Student: The target is an RNA polymerase sigma-70 region 2 domain-containing protein from Synechococcaceae, and the site spans several helices and two loops. The binder is a nanobody.

Target sequence: MHPSVRQWLERSRRHAPLPKRTVLELARTIQCWQQHPAGPAQAPRAIQQRGLRARDRLVRHNLALVGFTWRKQHSGLSPEDAATADALQEAALNLLRAAEKFDPTRGYRFSTYASFWIRRGLLRFCQRDRRCIAFPREQAALVLKAEQLSEERMRCNGIGPSLSWLAAQLSTRKQPIAPAQLEALIRSWNHTQTCSIEAFAF

Starting nanobody: EVQLVESGGGVVQPGGSLRLSCAASGFTSNDNRMYWYRQAAGIERELIATINSDGRAYYVDSVKGRFTISRDNSENTMYLQMNSLRAEDTGLYYCARDSELIPGLFYWGQGTLVTVSS

Computed backbone of the complex, before any changes:
Amino acid sequence: MHPSVRQWLERSRRHAPLPKRTVLELARTIQCWQQHPAGPAQAPRAIQQRGLRARDRLVRHNLALVGFTWRKQHSGLSPEDAATADALQEAALNLLRAAEKFDPTRGYRFSTYASFWIRRGLLRFCQRDRRCIAFPREQAALVLKAEQLSEERMRCNGIGPSLSWLAAQLSTRKQPIAPAQLEALIRSWNHTQTCSIEAFAF
Amino acid sequence: EVQLVESGGGVVQPGGSLRLSCAASGFTSNDNRMYWYRQAAGIERELIATINSDGRAYYVDSVKGRFTISRDNSENTMYLQMNSLRAEDTGLYYCARDSELIPGLFYWGQGTLVTVSS
């Protein structure tokens, strides 16, 4: 294992997993900032500072999810490659975005939601550097685009898309995609990218 | 397969009441939030209320005190009791549930129309 990768992974495990109640309290504090009526950049300074501290704490105690998600993927991101430390760091930036966007009222566990963002970060790094994971490249790109479209729609419109809408957006004349096909693909991606999480507190 | 079916819409005078239902089927987990959205003609859907599996409810300000969301987990049904209806409550009412597939991807019902007019 490259020393930079080992060092990154060791730092990522410094903080123990948080109790579920603490995760929810931090998430509410972050949302007070992120969902402020004036917008996050224009919120009162005290609200911004409390939100930033809550976000950093939530992320710090969940950094181990990044390495866990990476080890579950049979990707082109070798532990012997120094660039893998850069990929882990980019995935950690996506975990930070997950913490900012996590809605504690949705019923998702933070670790489940964060896993979508971590996988997106690793996949984007792999595609940018032409380092494919062990999932068919075209199918992985399709799932990432679906995740991007879903996040954009929620962020811009305040509502989630339907599966039919996503399938329509992703279909082309040459490659039509039925909603059931897209659902099966996303489930296959989630299964491939998700492992047993009994080792992590939620 | 996964289905959400709304019912209970209709025409009502201002100040009147309606009760909407959303029957859910095909879900394998009970630890899910359900949502009521509404859409007035020509504008985007808006969230109006949400309820988690333990019955905790959240409302937007425009419906607080007038609307009550509830659920019956034994019947897999969610309800919206709408009281003191106003003309601005007119619209297509949708139930939704998080899919657990990707963030922001919901299962949606077809909607039920509520018209508040004299």

How do they meet?

Tutor: Every structure and binding outcome here is a computed prediction, and none comes from an assay. Numbering runs sequentially along each chain. The binder's CDR3 makes most of the contact: Leu101 and Ile102 rest against target helices, while Leu105, Phe106 and framework Trp108 line the target's Ile159 to Ser162 loop.

Student: What does Tyr58→Thr/Leu101→Ser do?

Tutor: It brings a large predicted loss, with no reliable binding pose. Binder Tyr58, in CDR2, has no steady contact, but Leu101 lies against target Glu183 and Arg187, its backbone hydrogen-bonding to Asn190. Small, polar serine probably gives up that packing, though the two mutations aren't separated.

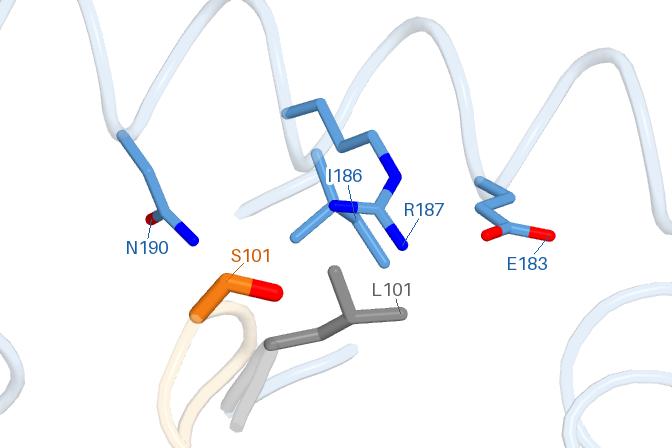
Leu101→Ser is overlaid on the earlier pose, with the old side chain gray, the new one orange, and target Glu183, Ile186, Arg187 and Asn190 blue. The close-ups each come from a single predicted structure, whose polar contacts are dashed; only those that persist from model to model count as bonds in the text.

Student: And Asp31→Asn/Glu100→Asp?

Tutor: Predicted binding is essentially unchanged, so the starting design remains the incumbent. Binder position 31, in CDR1, finds no lasting partner either way, and either acid at 100 only grazes target Asn190.

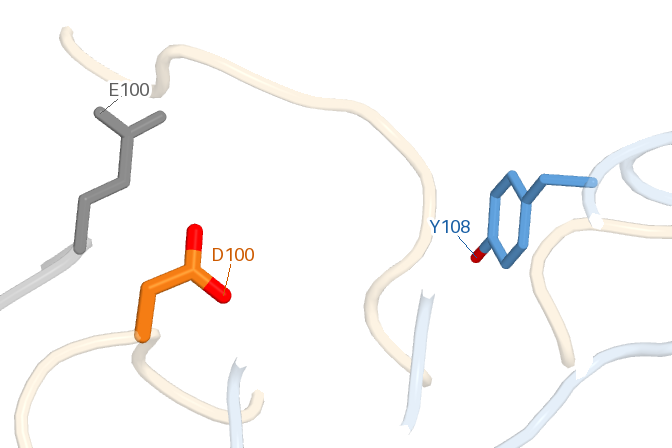
Glu100→Asp is shown with target Tyr108.

Student: What about Glu100→Asp/Ile102→Leu/Phe106→Leu?

Tutor: That is a predicted gain, and all three carry forward. Binder Leu102 keeps target Ala146, Glu147 and Ile186 but drops Ser150. Leu106 preserves the packing against target Met154 and Gly160 and the backbone hydrogen bond with Pro161, while Asp100 only skims the surface. Binder Pro103 picks up target Glu151, and Tyr107 loses its hydrogen bond to target Glu183. The leucines may fit better, but the contacts don't clearly explain the gain.

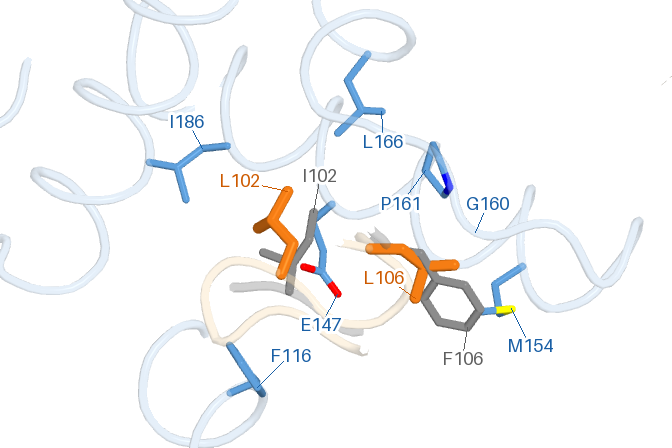
Ile102→Leu/Phe106→Leu appears among target Glu147, Met154, Pro161 and Ile186.

Student: How does Arg33→Glu/Arg56→Phe/Pro103→Lys fare?

Tutor: The predicted loss is large, and the mutant cannot be placed with confidence. In the incumbent, Arg33 brushes target Arg106, Arg56 sits near the like-charged target Arg28, and Pro103 contacts target Ser150 and Glu151. Replacing rigid proline with long, charged lysine may unsettle CDR3, but any of the three could contribute.

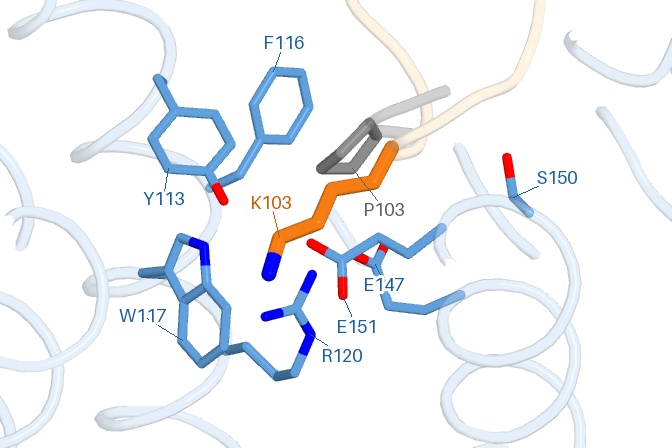
Pro103→Lys is overlaid on the earlier pose beside target Phe116, Arg120, Ser150 and Glu151.

Student: What of Arg56→Met/Leu102→His/Pro103→Asn?

Tutor: It also gives a large predicted loss and no dependable pose. Polar histidine may suit the patch at target Ala146 and Ile186 less well than leucine, and asparagine lacks proline's backbone restraint. Neither effect can be separated from that of Met56.

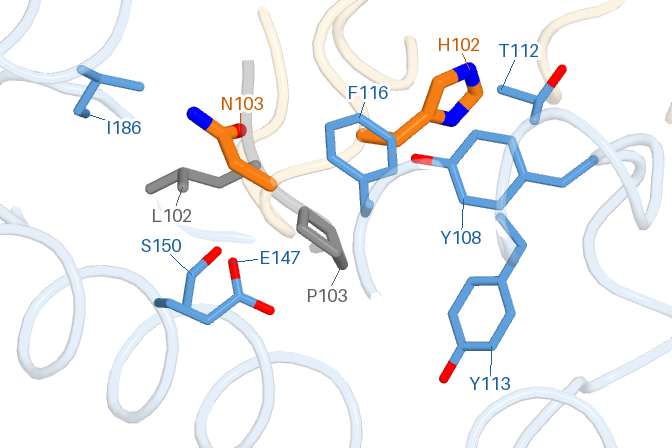
Leu102→His/Pro103→Asn is overlaid on the earlier pose with target Phe116, Glu147, Ser150 and Ile186.

Student: What happens with Asn52→Phe alone?

Tutor: A large loss is predicted, with no convincing complex. Binder Asn52, in CDR2, has no steady target contact, so lost contacts don't explain it. Perhaps the bulky ring disturbs CDR2 or crowds the nearby target loop.

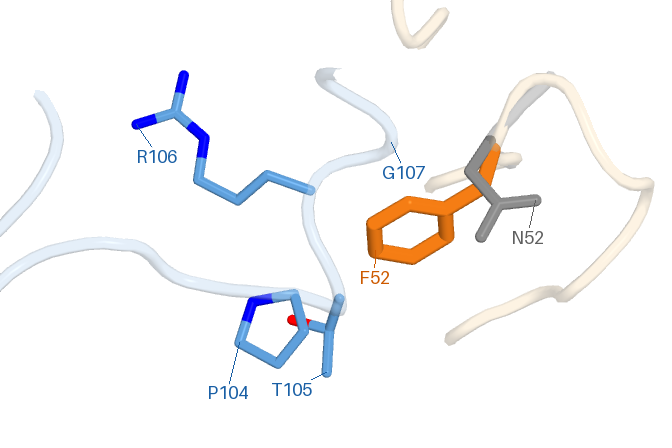
Asn52→Phe is overlaid on the earlier pose near target Pro104 through Gly107.

Student: And Leu102→Tyr?

Tutor: This single mutation causes a large predicted loss and leaves the pose uncertain. Leucine fits against target Ala146, Glu147 and Ile186, and tyrosine's longer, hydroxyl-tipped ring is probably too much for that space.

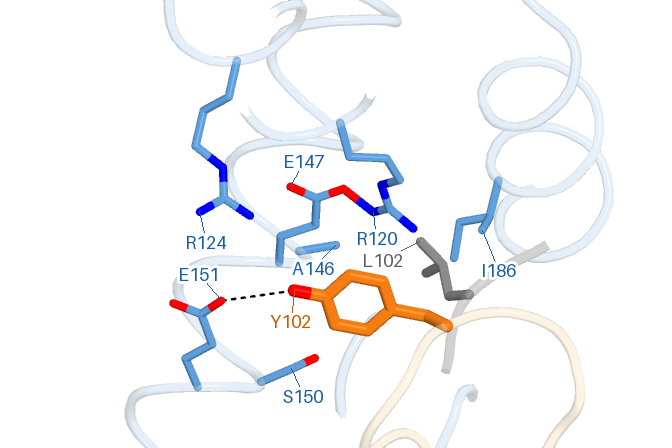
Leu102→Tyr is drawn with target Ala146, Glu147, Ser150 and Ile186.

Student: What comes of Gly104→Phe?

Tutor: A predicted gain makes this mutant the incumbent. Glycine, lacking a side chain, hardly reaches the target, whereas phenylalanine packs against its Tyr108, Tyr113, Phe116, Ser150, Glu151 and Met154. The ring appears to fill a partly aromatic hollow. The pose shifts too: binder Arg33 gains a hydrogen bond to the target's Gly107 backbone, and Arg56 approaches the like-charged target Arg109. Binder Pro103 and Leu106 release target Glu151 and Met154, respectively.

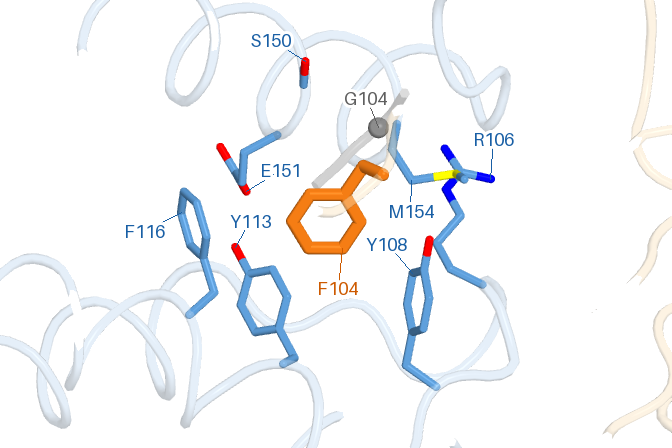
Gly104→Phe is shown among target Tyr108, Tyr113, Phe116 and Met154.

Student: How does Pro103→Leu compare?

Tutor: The prediction is about level, so proline stays. Leucine keeps the contact with target Phe116 and adds Thr112, to no evident benefit. Proline's rigidity therefore seems dispensable, at least alongside binder Phe104.

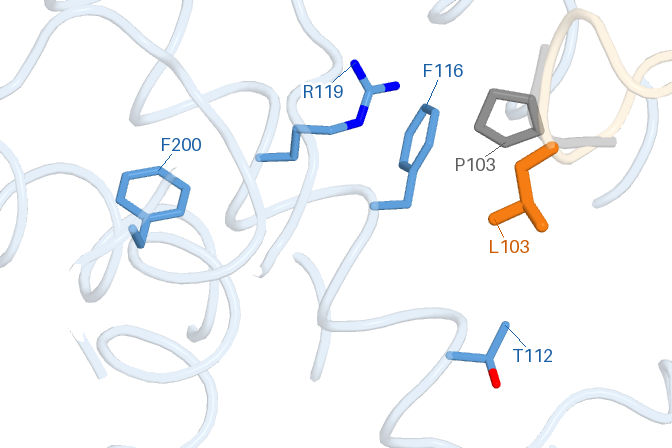
Pro103→Leu appears beside target Thr112, Phe116 and Arg119.

Student: What about Asn52→Ile/Tyr58→Gly/Leu106→Gln?

Tutor: That is a predicted loss. Binder Ile52 finds no partner, and Gly58 gives up a faint touch on target Gly107. Gln106 keeps leucine's contacts and even adds a hydrogen bond to the target's Gly160 backbone. Elsewhere, however, binder Tyr37 leaves target Ile159, Leu101 leaves target Leu163, and Asp100 loses a salt bridge that the incumbent makes with target Arg187. The extra bond apparently cannot offset this wider loosening, which isn't traceable to one mutation.

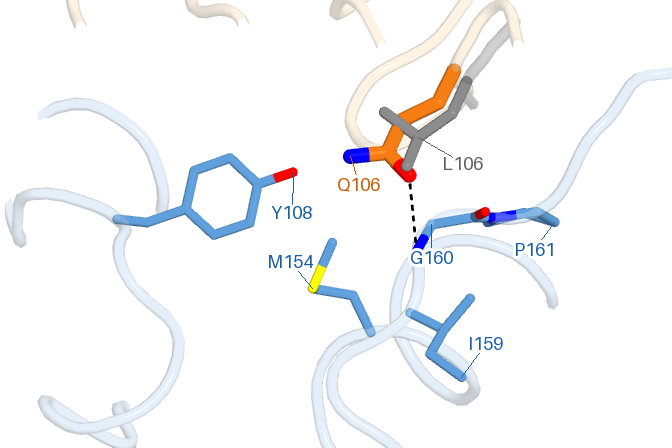
Leu106→Gln is drawn with target Met154, Ile159, Gly160 and Pro161.

Student: And Leu105→Pro?

Tutor: The mutant suffers a large predicted loss, and no trustworthy pose emerges. Binder Leu105 nestles against target Pro161, Ser162, Leu163 and Leu166. Proline has less reach and constrains the backbone, so it may both vacate this largely hydrophobic patch and distort the neighboring backbone hydrogen bond.

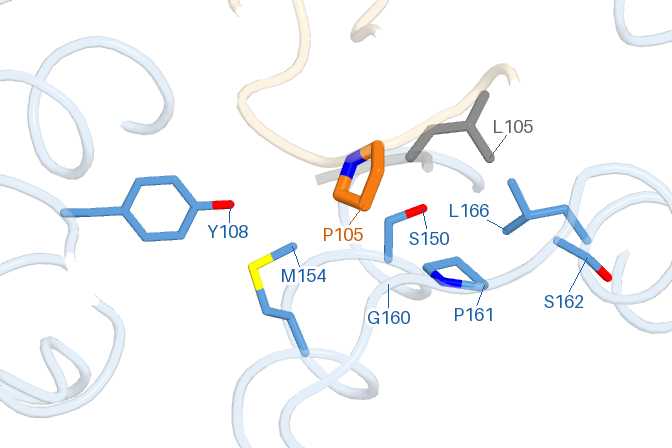
Leu105→Pro is shown with target Pro161, Ser162 and Leu166.

Student: What does Asn52→Asp/Pro103→Thr do?

Tutor: It yields a predicted gain, and both mutations join the incumbent. Where neutral asparagine has no steady contact, binder Asp52 forms a salt bridge with target Arg109. Thr103 rests on target Phe116 just as proline does. The charge pairing is the likelier explanation, although this mutant doesn't isolate it.

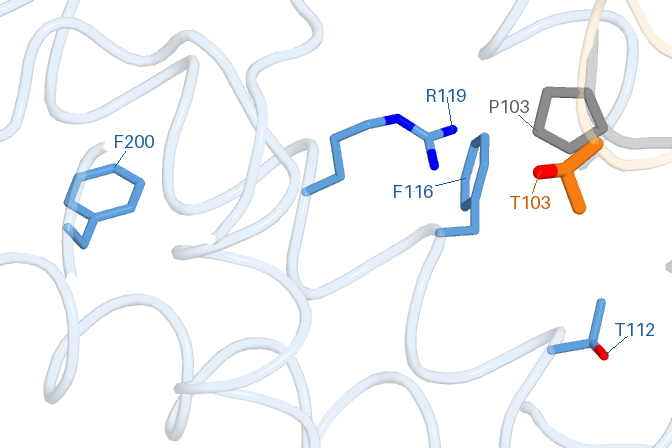
Pro103→Thr appears near target Thr112, Phe116 and Arg119.

Student: How about Arg33→Lys/Leu102→Asn/Thr103→Gln?

Tutor: Here the predicted loss is large. Binder Lys33 keeps the hydrogen bond to target Gly107 but loses arginine's packing against target Tyr108. Asn102 trades all of leucine's packing for a hydrogen bond to target Ser150. Gln103 stays on target Phe116 and adds bonds to the backbone there and at Thr112, while binder Leu105 slips off target Pro161. Together, these changes suggest that new hydrogen bonds poorly replace nonpolar packing here.

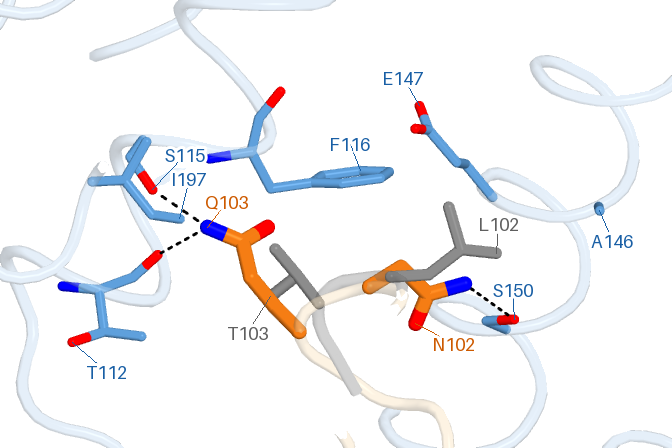
Leu102→Asn/Thr103→Gln is drawn with target Thr112, Phe116, Ala146 and Ser150.

Student: What follows from Asp98→Glu/Leu102→Gly/Phe104→Tyr?

Tutor: A large predicted loss follows, without a credible pose. Binder Asp98 only brushes target Tyr108, so the other positions are stronger suspects. Glycine removes the side chain that meets target Ala146 and Ile186, and tyrosine brings a hydroxyl into the hollow that phenylalanine occupies. Whether Tyr104 alone is tolerated remains open.

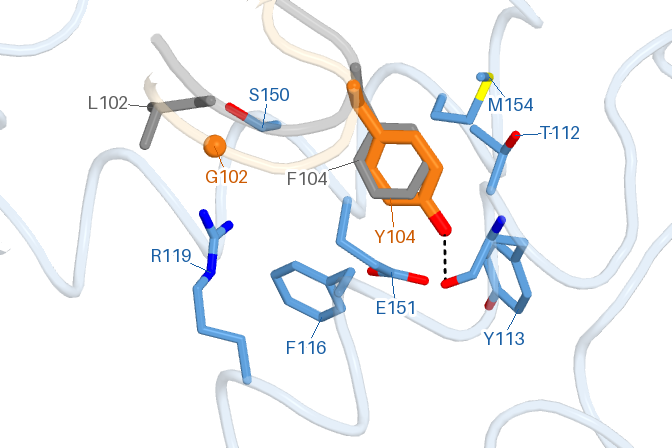
Leu102→Gly/Phe104→Tyr is shown among target Tyr113, Phe116, Ser150 and Met154.

Student: And Arg56→Tyr/Thr103→Pro/Phe104→Gly?

Tutor: The result is a large predicted loss. Binder Tyr56 lies against target Lys20 and Arg109 without arginine's like charge, and Pro103 contacts target Phe116, Arg119 and Ser150. Both look reasonable, but Gly104 makes only glancing contact. Emptying the aromatic hollow is the probable cause, given the earlier predicted gain from Phe104 alone.

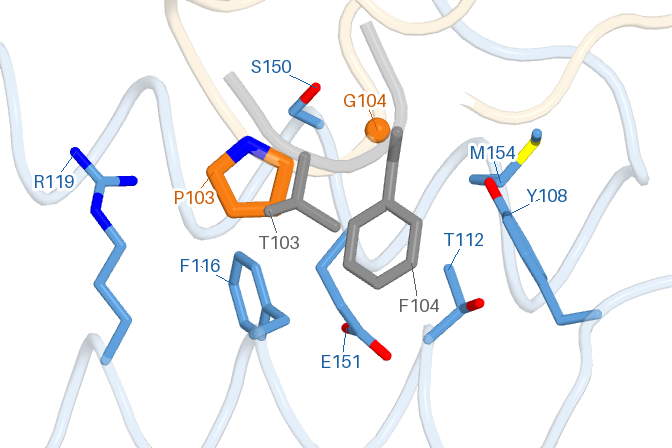
Thr103→Pro/Phe104→Gly appears with target Tyr108, Phe116, Arg119 and Met154.

Student: What does Asp52→Leu do?

Tutor: It produces a predicted loss, so aspartate stays. Leucine touches target Ala201 but cannot form the salt bridge with Arg109. Binder Asp54 loses its own bridge to that arginine, and Arg56 is no longer close to it. This single mutation supports the idea that negative charge at 52 helps hold CDR2 against the target.

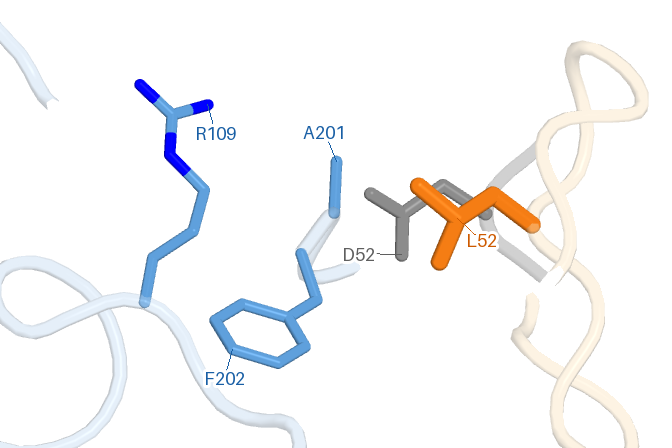
Asp52→Leu is drawn with target Arg109, Ala201 and Phe202.

Student: Which design is best overall?

Tutor: The incumbent carrying Asn52→Asp/Glu100→Asp/Ile102→Leu/Pro103→Thr/Gly104→Phe/Phe106→Leu. It shows a large predicted gain over the start, and its interface is modelled with confidence.

Final sequence: EVQLVESGGGVVQPGGSLRLSCAASGFTSNDNRMYWYRQAAGIERELIATIDSDGRAYYVDSVKGRFTISRDNSENTMYLQMNSLRAEDTGLYYCARDSDLLTFLLYWGQGTLVTVSS

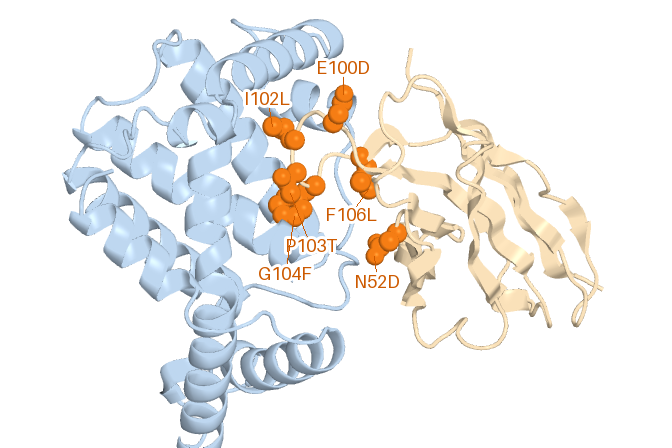
The whole complex shows the target in pale blue and the binder in pale orange, with side chains that differ from the start as orange spheres.

Student: So what does this target want from a binder?

Tutor: The predictions favor a hydrophobic CDR3 with well-fitted side chains. Phe104 fills the hollow by target Tyr108, Tyr113, Phe116 and Met154. Leucines at 101 and 102 cover the helical surface around target Ile186, and Leu105 meets target Leu163 and Leu166. Binder Leu106, Tyr37 and Trp108 hold the target's Gly158 to Ser162 loop through packing and hydrogen bonds to its backbone. Position 103 is more forgiving, accepting proline, leucine or threonine.

Around that core, they favor acids facing the target's arginines: binder Asp52 and Asp54 at Arg109, and binder Asp100 at Arg187. They disfavor hydrophobic residues at 52, tyrosine at 102, glycine at 104 and proline at 105. Mutants with several changes also warn against tiny or polar residues at 101 and 102, and against giving up packing for extra hydrogen bonds.